# Edits to an antibody Fv modelled against human PPT2

The starting design is an antibody Fv set against a largely helical surface of human PPT2, a lysosomal thioesterase. All structures are computed, and each effect on binding comes from a calculated interface score rather than an experiment.

Target: SYKPVIVVHGLFDSSYSFRHLLEYINETHPGTVVTVLDLFDGRESLRPLWEQVQGFREAVVPIMAKAPQGVHLICYSQGGLVCRALLSVMDDHNVDSFISLSSPQMGQYGDTDYLKWLFPTSMRSNLYRICYSPWGQEFSICNYWHDPHHDDLYLNASSFLALINGERDHPNATVWRKNFLRVGHLVLIGGPDDGVITPWQSSFFGFYDANETVLEMEEQLVYLRDSFGLKTLLARGAIVRCPMAGISHTAWHSNRTLYETCIEPWLS

Starting design: VH: QVQLVQSGAEVKKPGSSVKVSCKASGGTFSSYAISWVRQAPGQGLEYLGYIIPIFGTANYNEKFKGRVTITADKSTSTAYMELSSLRSEDTAVYYCARAEYGDKSYPHFDYWGQGTMVTVSS VL: DVVMTQSPLSLPVTLGQPASISCRSSQSLVYSDGNTYLYWFQQRPGQSPRRLIYKVSNRDSGVPDRFSGSGSGTDFTLKISRVEAEDVGVYYCMQGTHWPYTFGQGTKLEIK

Structure prediction before any mutation:
């Protein structure tokens, strides 16, 4: 009766992290088939994002084929970028709700909890030297690193984010936009107490200007030019913004109030 | 002032493993790529792989996949390269190298260790 | 893998005369950021390699100005304007654009 749900995890993550989310779905939508994709977990989540997109594409094809009425995606953190690229590269996807759970959709410019654990001192002002190089782009973190003080380097060196955002020319950009626009709803979830996604507004397609002032989605050039379909989706009423305070990065998939408020209404 | 000091020469039998260390001093360790390159006697240079210690994982040349493991220990500023299932053709000098980020855009081979001779013979 | 082909493989030169080493790649070395990640290294007898040139034409700190690099796309050249005795050794080009990164075969420079 309910559409199947596909779950895509984030950096250094695995399918076990979603056990509470699975319980919530079972309680409110009994009989729903939920598949948490068990690919690129742990350190494999550092593989280049295009490699991950290809692998996840292969995994979702049979699930979507069995559900001609459509499926929902719940995509967490880095996984939200994988999912957005999937929706762009698949001309035959049948995704109704794309639920982006605290994902760095416009990029990341902050020390992650992982980086802070590894480096007590801040590295964000220097990471561009690693990331905006061929050898840095071999790691997923660098595929969406977005240093607002080196935007020229970002625009030219990013092998992933600048392309799927339409910030750098790509021959497939028109097709990618068409494919992404096939989604029924884009549900954006995040909040100010996340602690990892920086700025937290990246989860809502906001990001820093050169002065580290956050520009919201409607102020972004990629929105204004409708580079990959955000303006069209907003005009259709297909974008849902669900911010919630008080939730840390690792708690988004294990908070019942978050689930009931932001996720449950979209799992038809 | 950056120095890379490698562990000493090793003589190994075919089928065994070797682990070479590369200790960095005189600079920040975690934000530089540490590369491993080898040179068989009288031969050219061959790239094994590299690690960016802040990410905790390495990128490997497929030629050596399954036999090479590259790691880093940030607390000791030391990188390691382990090569398993040794063959006689693995006899080479093994170098670690580090790129400097400063006012240069080349992140590899700015500083080189002294080399570690690994001899594989029965 | 990108194949890097150097020529000549042996280069005897009279002291004070110029030397030129060619390096050709099997693919363009221009990366999406517009940079060309082509490097030149010198290995003196009994020593570790030393970077001379990064990104085609930029000399590393402390490298004498008699060394210069040039080229684009797939064809690159290292020139030494006046060879000195200390320049004896093997010279390698290397590409850092396409993983795995690869070296040329080496050019042995000797004083004749």
């Amino acid at each position: 009766s309910y559409k199947p749900v596909i779950v895509v995890h984030g950096l250094f993550d695995s399918s076990y992290s979603f056990r509470h989310l699975l319980e919530y779905i079972n309680e409110t939508h009994p009989g729903t088939v939920v598949t948490v994709l068990d690919l690129f977990d742990g350190r494999e989540s550092l593989r280049p994002l295009w490699e991950q997109v290809q692998g996840f594409r292969e995994a979702v094809v049979p699930i979507m084929a069995k559900a001609p009425q459509g499926v929902h995606l719940i995509c967490y953190s880095q996984g939200g970028l994988v999912c957005r690229a999937l929706l762009s590269v698949m001309d035959d996807h049948n995704v109704d709700s794309f639920i982006s759970l605290s994902s760095p959709q416009m990029g990341q410019y902050g020390d992650t909890d992982y980086l802070k654990w590894l480096f007590p001192t801040s590295m964000r002002s220097n990471l561009y030297r690693i990331c905006y190089s061929p050898w840095g782009q071999e790691f997923s973190i660098c595929n969406y690193w977005h240093d607002p003080h080196h935007d020229d380097l970002y625009l030219n060196a990013s092998s992933f984010l600048a392309l799927i955002n339409g910030e750098r020319d790509h021959p497939n950009a028109t097709v990618w936009r068409k494919n992404f626009l096939r989604v029924g709803h884009l549900v954006l979830i995040g909040g100010p107490d996340d602690g990892v996604i920086t700025p937290w507004q990246s989860s809502f397609f906001g990001f820093y200007d050169a002065n580290e002032t956050v520009l919201e989605m409607e102020e972004q050039l990629v929105y204004l030019r409708d580079s990959f379909g955000l303006k069209t989706l907003l005009a259709r009423g297909a974008i849902v913004r669900c911010p919630m305070a008080g939730i840390s990065h690792t708690a988004w998939h294990s908070n019942r109030t978050l689930y009931e408020t932001c996720i449950e209404p979209w799992l038809s | 002032q950056v120095q890379l000091v490698q562990s000493g020469a090793e003589v190994k039998k075919p089928g065994s493993s070797v682990k070479v260390s590369c200790k960095a001093s005189g600079g920040t360790f975690s934000s530089y790529a540490i590369s491993w390159v080898r040179q068989a006697p009288g031969q050219g240079l061959e790239y094994l792989g590299y690690i960016i210690p802040i990410f905790g994982t390495a990128n490997y040349n497929e030629k050596f996949k399954g036999r090479v493991t590259i790691t880093a220990d940030k607390s000791t500023s030391t990188a390691y390269m382990e090569l398993s299932s040794l063959r006689s053709e693995d006899t080479a000098v093994y170098y670690c190298a580090r790129a400097e980020y400063g006012d240069k855009s080349y992140p590899h081979f700015d500083y080189w260790g002294q080399g570690t001779m690994v001899t594989v013979s029965s | 893998d990108v194949v890097m082909t150097q020529s000549p493989l042996s280069l005897p030169v009279t002291l004070g005369q110029p030397a030129s080493i060619s390096c050709r790649s099997s693919q363009s070395l221009v990366y999406s950021d517009g940079n060309t990640y082509l490097y030149w290294f010198q290995q003196r007898p009994g020593q570790s390699p030393r970077r001379l040139i990064y990104k085609v034409s930029n000399r590393d700190s402390g490298v004498p100005d008699r060394f210069s690099g040039s080229g684009s796309g797939t064809d690159f050249t290292l020139k030494i304007s006046r060879v000195e005795a200390e320049d004896v050794g093997v010279y390698y080009c290397m590409q850092g654009t396409h993983w795995p990164y690869t070296f040329g075969q080496g050019t042995k420079l000797e004083i004749k």

Binder residues carry H: (heavy chain) or L: (light chain) and are numbered sequentially along each chain, not by an antibody scheme. Unprefixed residues belong to the target.

CDR-H2 covers a hydrophobic patch that includes F119, I130, F139 and I141. Both chains surround W135, while CDR-L1 reaches P134 and hydrogen-bonds to the backbone of N156.

## 1. H:N59R + H:G102D

H:N59 grazes R47, E138 and F139, and H:G102 has no stable contact. The mutant ranks far worse than the start. H:R59 meets P48 and forms salt bridges with E51 and E138, but two light-chain hydrogen bonds disappear and H:K65 approaches the like-charged R47. These costs may outweigh the bridges, though neither edit can be blamed alone.

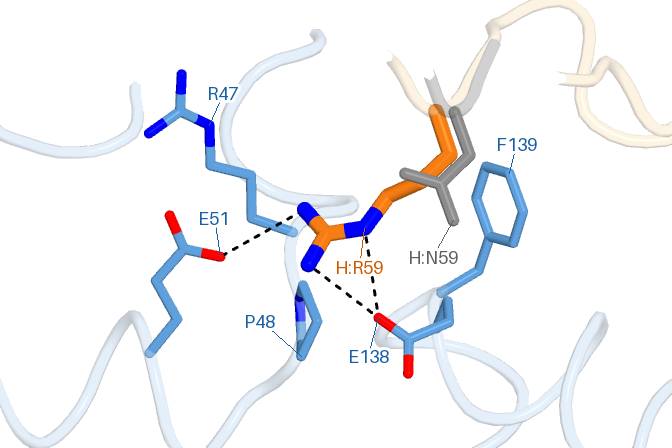
H:N59R beside R47, P48, E51, E138 and F139, with the old side chain gray, the new one orange and target residues blue. Throughout, dashed lines are the polar contacts of just the one model drawn; the description keeps to bonds found in a majority of the models.

## 2. H:P107E + H:H108P

In CDR-H3, H:P107 makes no lasting contact and H:H108 rests on W135. The ranking hardly moves, so the start is retained. Proline still meets W135 and the glutamate finds no partner, which may explain the tie.

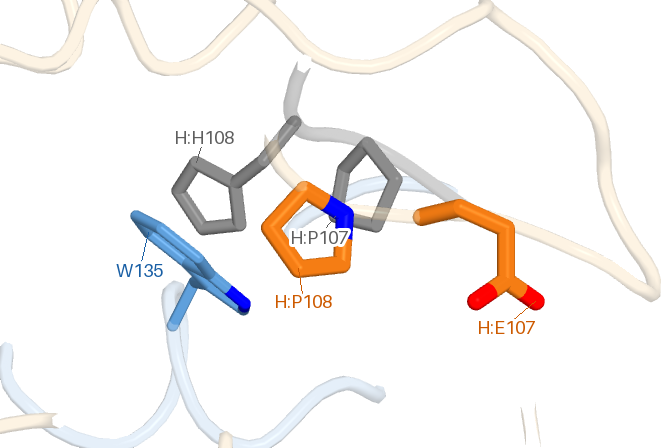
H:P107E and H:H108P shown with W135.

## 3. H:T57A + H:N59R + H:K104T + H:H108P + L:Y101F

H:T57 touches L46 and F139, H:N59 grazes R47, E138 and F139, and H:K104 has no regular partner. H:H108 and L:Y101 contact W135, the tyrosine also bonding to its backbone. The result is a predicted gain, and all five edits carry forward.

H:R59 bridges to E51 and E138 and lies against P48 and F139, despite the nearby positive R47. H:A57 keeps F139, H:T104 brushes L153, and H:P108 and L:F101 keep W135. Charge pairing may help, but the same bridges accompany the loss in mutant 1, so context appears to matter.

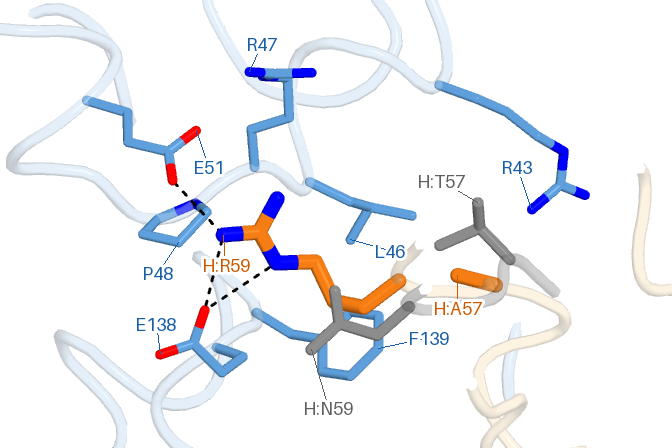
H:N59R and H:T57A among R43, L46, R47, P48, E51, E138 and F139.

## 4. H:S31D

H:S31, in CDR-H1, has no stable target contact. Its replacement is inferior by the score to the best design so far. Aspartate also finds no partner, so the cost may be indirect: H:G56 loses its backbone hydrogen bond to R43.

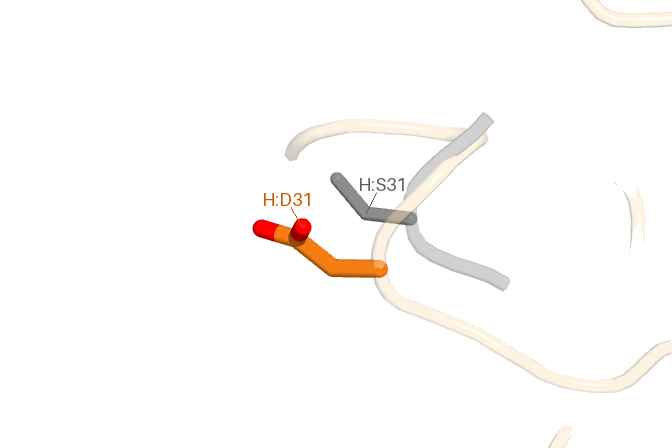
H:S31D, with no target residue near enough to draw.

## 5. H:Y50V + L:W99T

H:Y50 lies against W135 and F139 and hydrogen-bonds to the W135 backbone, while L:W99 rests on E138. A large predicted loss follows. L:T99 keeps E138 and adds a hydrogen bond to it, but H:V50 loses hold of the target. Removing the tyrosine's ring and hydroxyl is the likelier cause, although the edits are not separated.

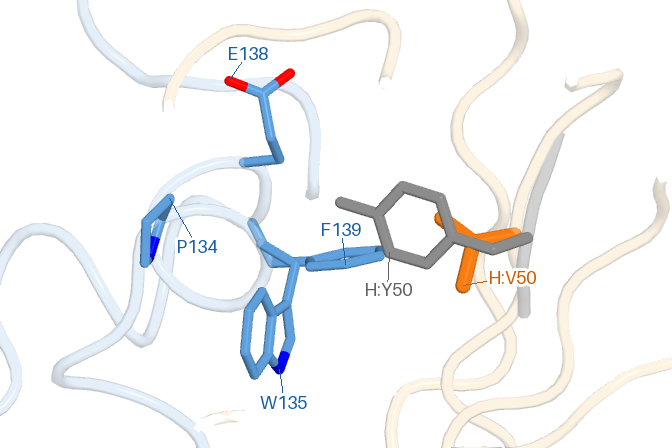
H:Y50V with P134, W135, E138 and F139.

## 6. H:S31D + H:A57Q + H:G102D + H:S105G

H:A57 contacts F139, H:G102 grazes R129, and neither serine has a steady partner. This combination ranks worse. H:Q57 hydrogen-bonds to R43 and adds L46, while the other new residues make glancing contact at most. H:P108 loses W135. H:S31D, unfavorable alone on this background, may contribute to the loss.

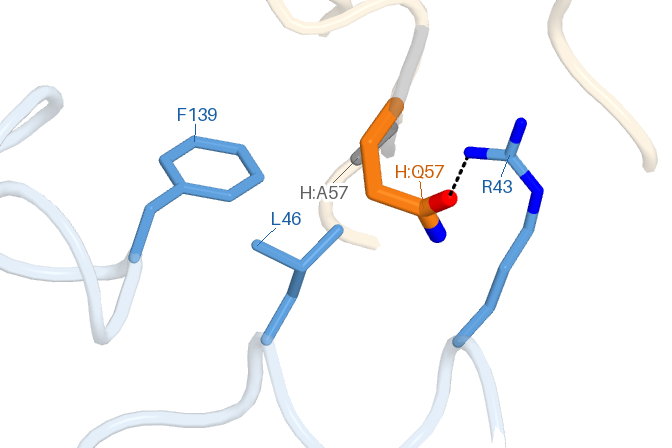
H:A57Q beside R43, L46 and F139.

## 7. H:A57T

This edit restores threonine where alanine touches F139. The score is essentially unchanged, and alanine stays. Threonine regains L46, but H:Y106 and H:P108 lose W135, possibly offsetting that contact.

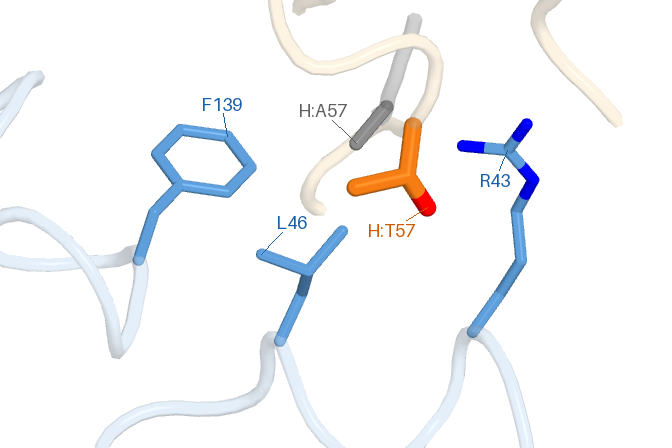
H:A57T facing R43, L46 and F139.

## 8. H:A57G + H:D103S + H:P107E

H:A57 sits on F139, H:D103 skims R129, and H:P107 lacks a stable contact. The mutant ranks better and becomes the best design so far. The H:S103 backbone hydrogen-bonds to R129, H:G57 only brushes R43, L46 and F139, and H:E107 remains unpartnered. Framework H:K74 gains contact with F119 and a bond to the L118 backbone. The loops may settle more favorably, but no single edit can be credited.

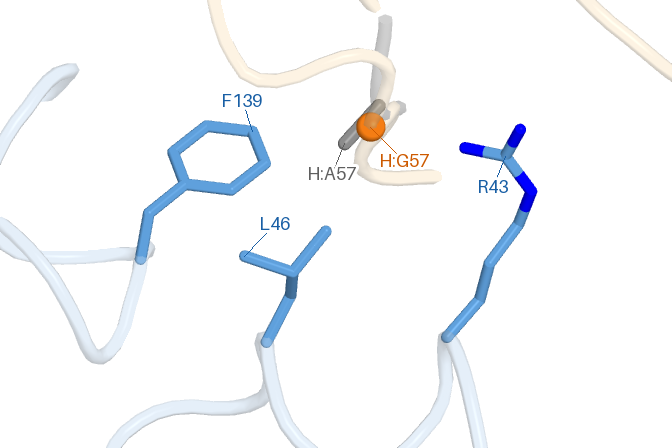
H:A57G near R43, L46 and F139.

## 9. H:S31D + H:R59N

H:S31 now grazes M123 and I130, while H:R59 bridges to E51 and E138. The pair scores about level and is not kept. H:N59 hydrogen-bonds to E138 and touches F139, and H:D31 meets M123 and forms a salt bridge with R129. New pairing around R129 may compensate for the lost arginine bridges.

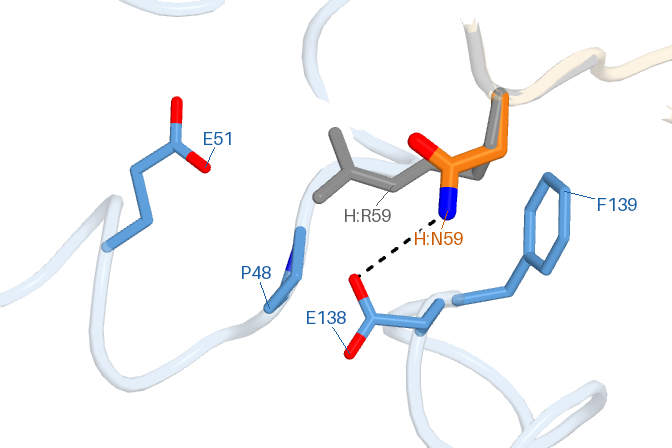
H:R59N with P48, E51, E138 and F139.

## 10. H:A99G + H:G102D + H:S105G

Of these CDR-H3 residues, only H:G102 even grazes the target, at R129. Neither gain nor loss is predicted, and the edits are dropped. H:D102 and H:G105 merely skim R129 and H:G99 has no partner, consistent with peripheral roles.

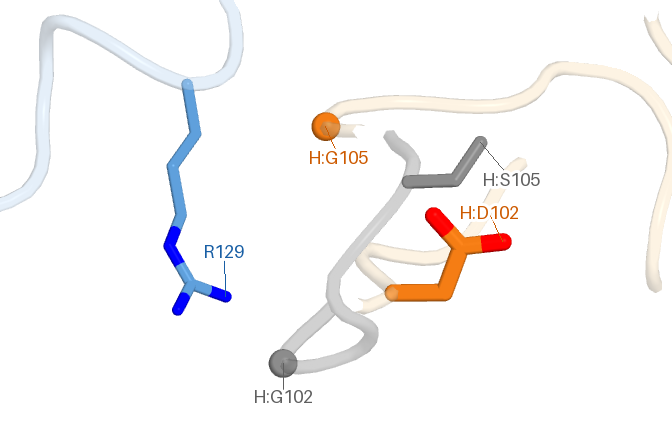
H:G102D and H:S105G near R129, with the old binder laid onto the new pose.

## 11. H:S31D + H:G57Q + H:S105G

H:S31 lightly touches M123 and I130, H:G57 brushes R43, L46 and F139, and H:S105 has no lasting contact. The mutant roughly ties with the best design so far, which stays. Glutamine lies more fully against those three residues, but hydrogen bonds from H:K74 and H:S103 disappear, perhaps cancelling the benefit.

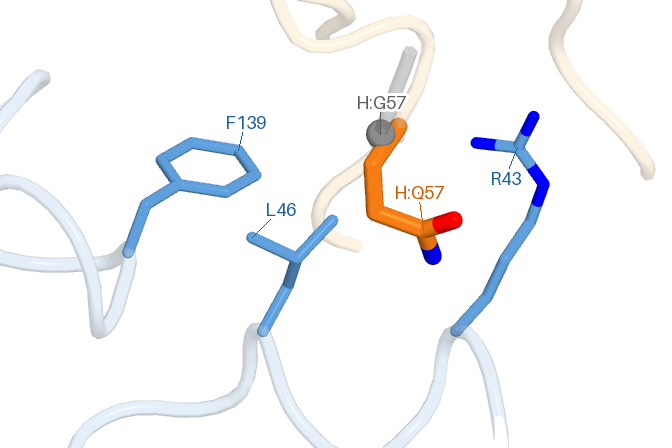
H:G57Q against R43, L46 and F139.

## 12. H:S31D + H:G57T

H:S31 and H:G57 begin with the same light contacts. A slight predicted loss results. Threonine rests on L46 and F139, while aspartate finds no stable partner. H:I54 gains I130 but loses L115 and M123, a trade that may be mildly unfavorable.

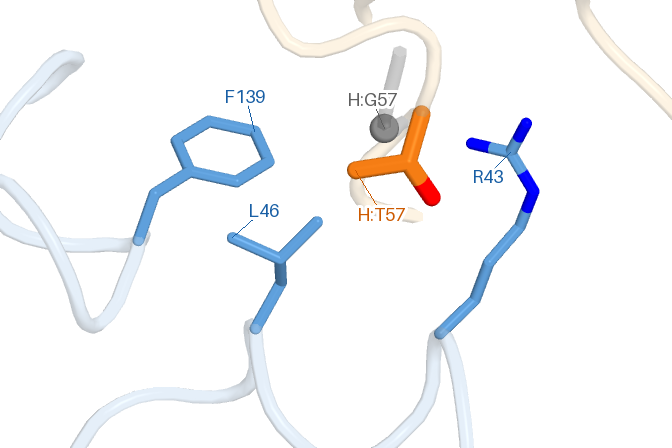
H:G57T alongside R43, L46 and F139.

## 13. H:S31D + H:A99G

H:S31 skims M123 and I130, and H:A99 has no steady contact. The pair is superior by the score, and both edits carry forward. H:D31 settles on M123, while H:G99 remains unpartnered. In the framework, H:Y47 gains a hydrogen bond to W135 and H:E62 a salt bridge with R47. Each edit appears earlier without a gain, suggesting a shift in fit that depends on the combination.

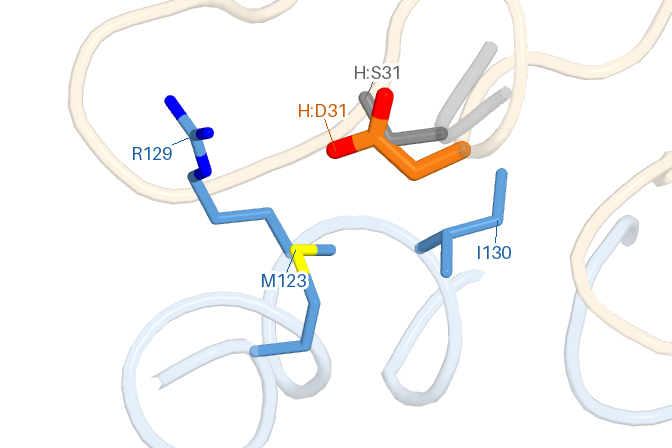
H:S31D with M123, R129 and I130.

## 14. H:A33V + H:G57W

H:A33 grazes I130 and W135, and H:G57 grazes R43, L46 and F139. This mutant probably ranks worse and is set aside. Valine adds no contact, while tryptophan covers L46, F139 and I141. H:I52, H:I54 and H:F55 each lose a hydrophobic contact, so the bulky ring may displace its neighbors.

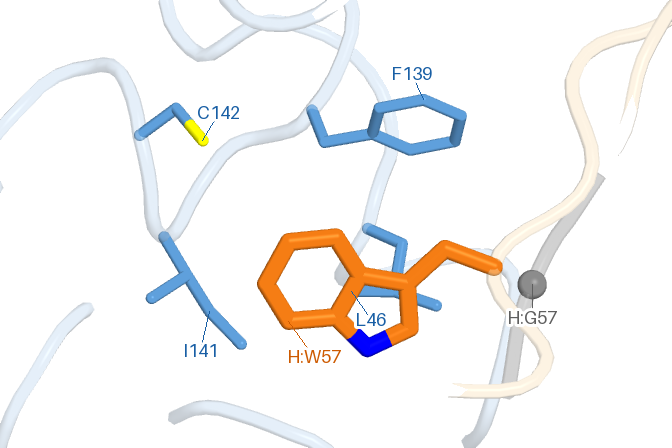
H:G57W among L46, F139, I141 and C142.

## 15. L:F101Y

L:F101 lies against P134 and W135. Restoring tyrosine leaves the ranking about the same, so phenylalanine remains. Tyrosine keeps W135 and hydrogen-bonds to the P134 backbone, but the H:Y47 hydrogen bond and H:E62 salt bridge vanish. The ring seems to matter more than the hydroxyl.

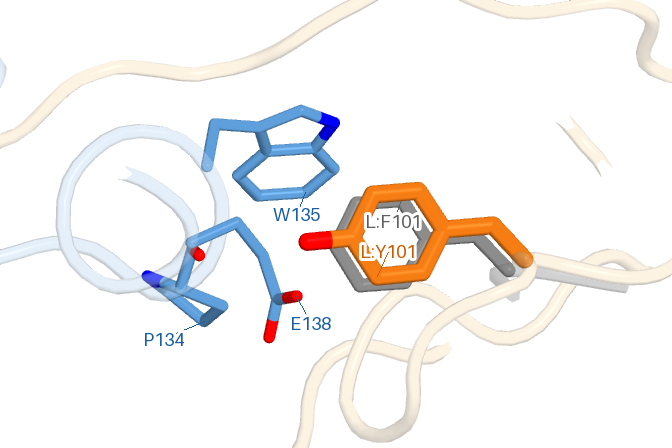
L:F101Y beside P134, W135 and E138.

## The final design and what the target favors

Mutant 13 is the best overall. It ranks far better than the start, and its interface is predicted with confidence. It carries H:S31D + H:T57G + H:N59R + H:A99G + H:D103S + H:K104T + H:P107E + H:H108P + L:Y101F.

Final design: VH: QVQLVQSGAEVKKPGSSVKVSCKASGGTFSDYAISWVRQAPGQGLEYLGYIIPIFGGARYNEKFKGRVTITADKSTSTAYMELSSLRSEDTAVYYCARGEYGSTSYEPFDYWGQGTMVTVSS VL: DVVMTQSPLSLPVTLGQPASISCRSSQSLVYSDGNTYLYWFQQRPGQSPRRLIYKVSNRDSGVPDRFSGSGSGTDFTLKISRVEAEDVGVYYCMQGTHWPFTFGQGTKLEIK

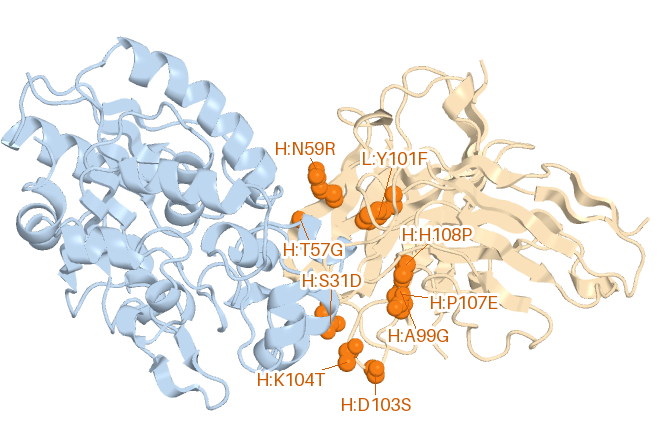
The final complex, with the target pale blue, the binder pale orange and side chains that differ from the start as orange spheres.

The predictions favor an aromatic and hydrophobic core around W135 and F139. H:Y50 touches both and bonds to the W135 backbone, while H:I52, H:I54 and H:F55 cover the adjoining nonpolar patch. H:Y106, H:P108 and either phenylalanine or tyrosine at L:101 help enclose W135.

At the rim, the favored design pairs H:R59 with E51 and E138 and H:E62 with R47, and keeps the CDR-L1 hydrogen bonds to N156. Asparagine at H:59 scores comparably when accompanied by H:S31D, itself an edit whose value depends on context. Glycine suffices at H:57, where larger side chains add contacts without a predicted gain.

The predictions argue against shrinking H:Y50 and L:W99 together, and probably against adding bulk at H:33 and H:57 together. They favor judging each new salt bridge or contact by what the rest of the interface gives up for it.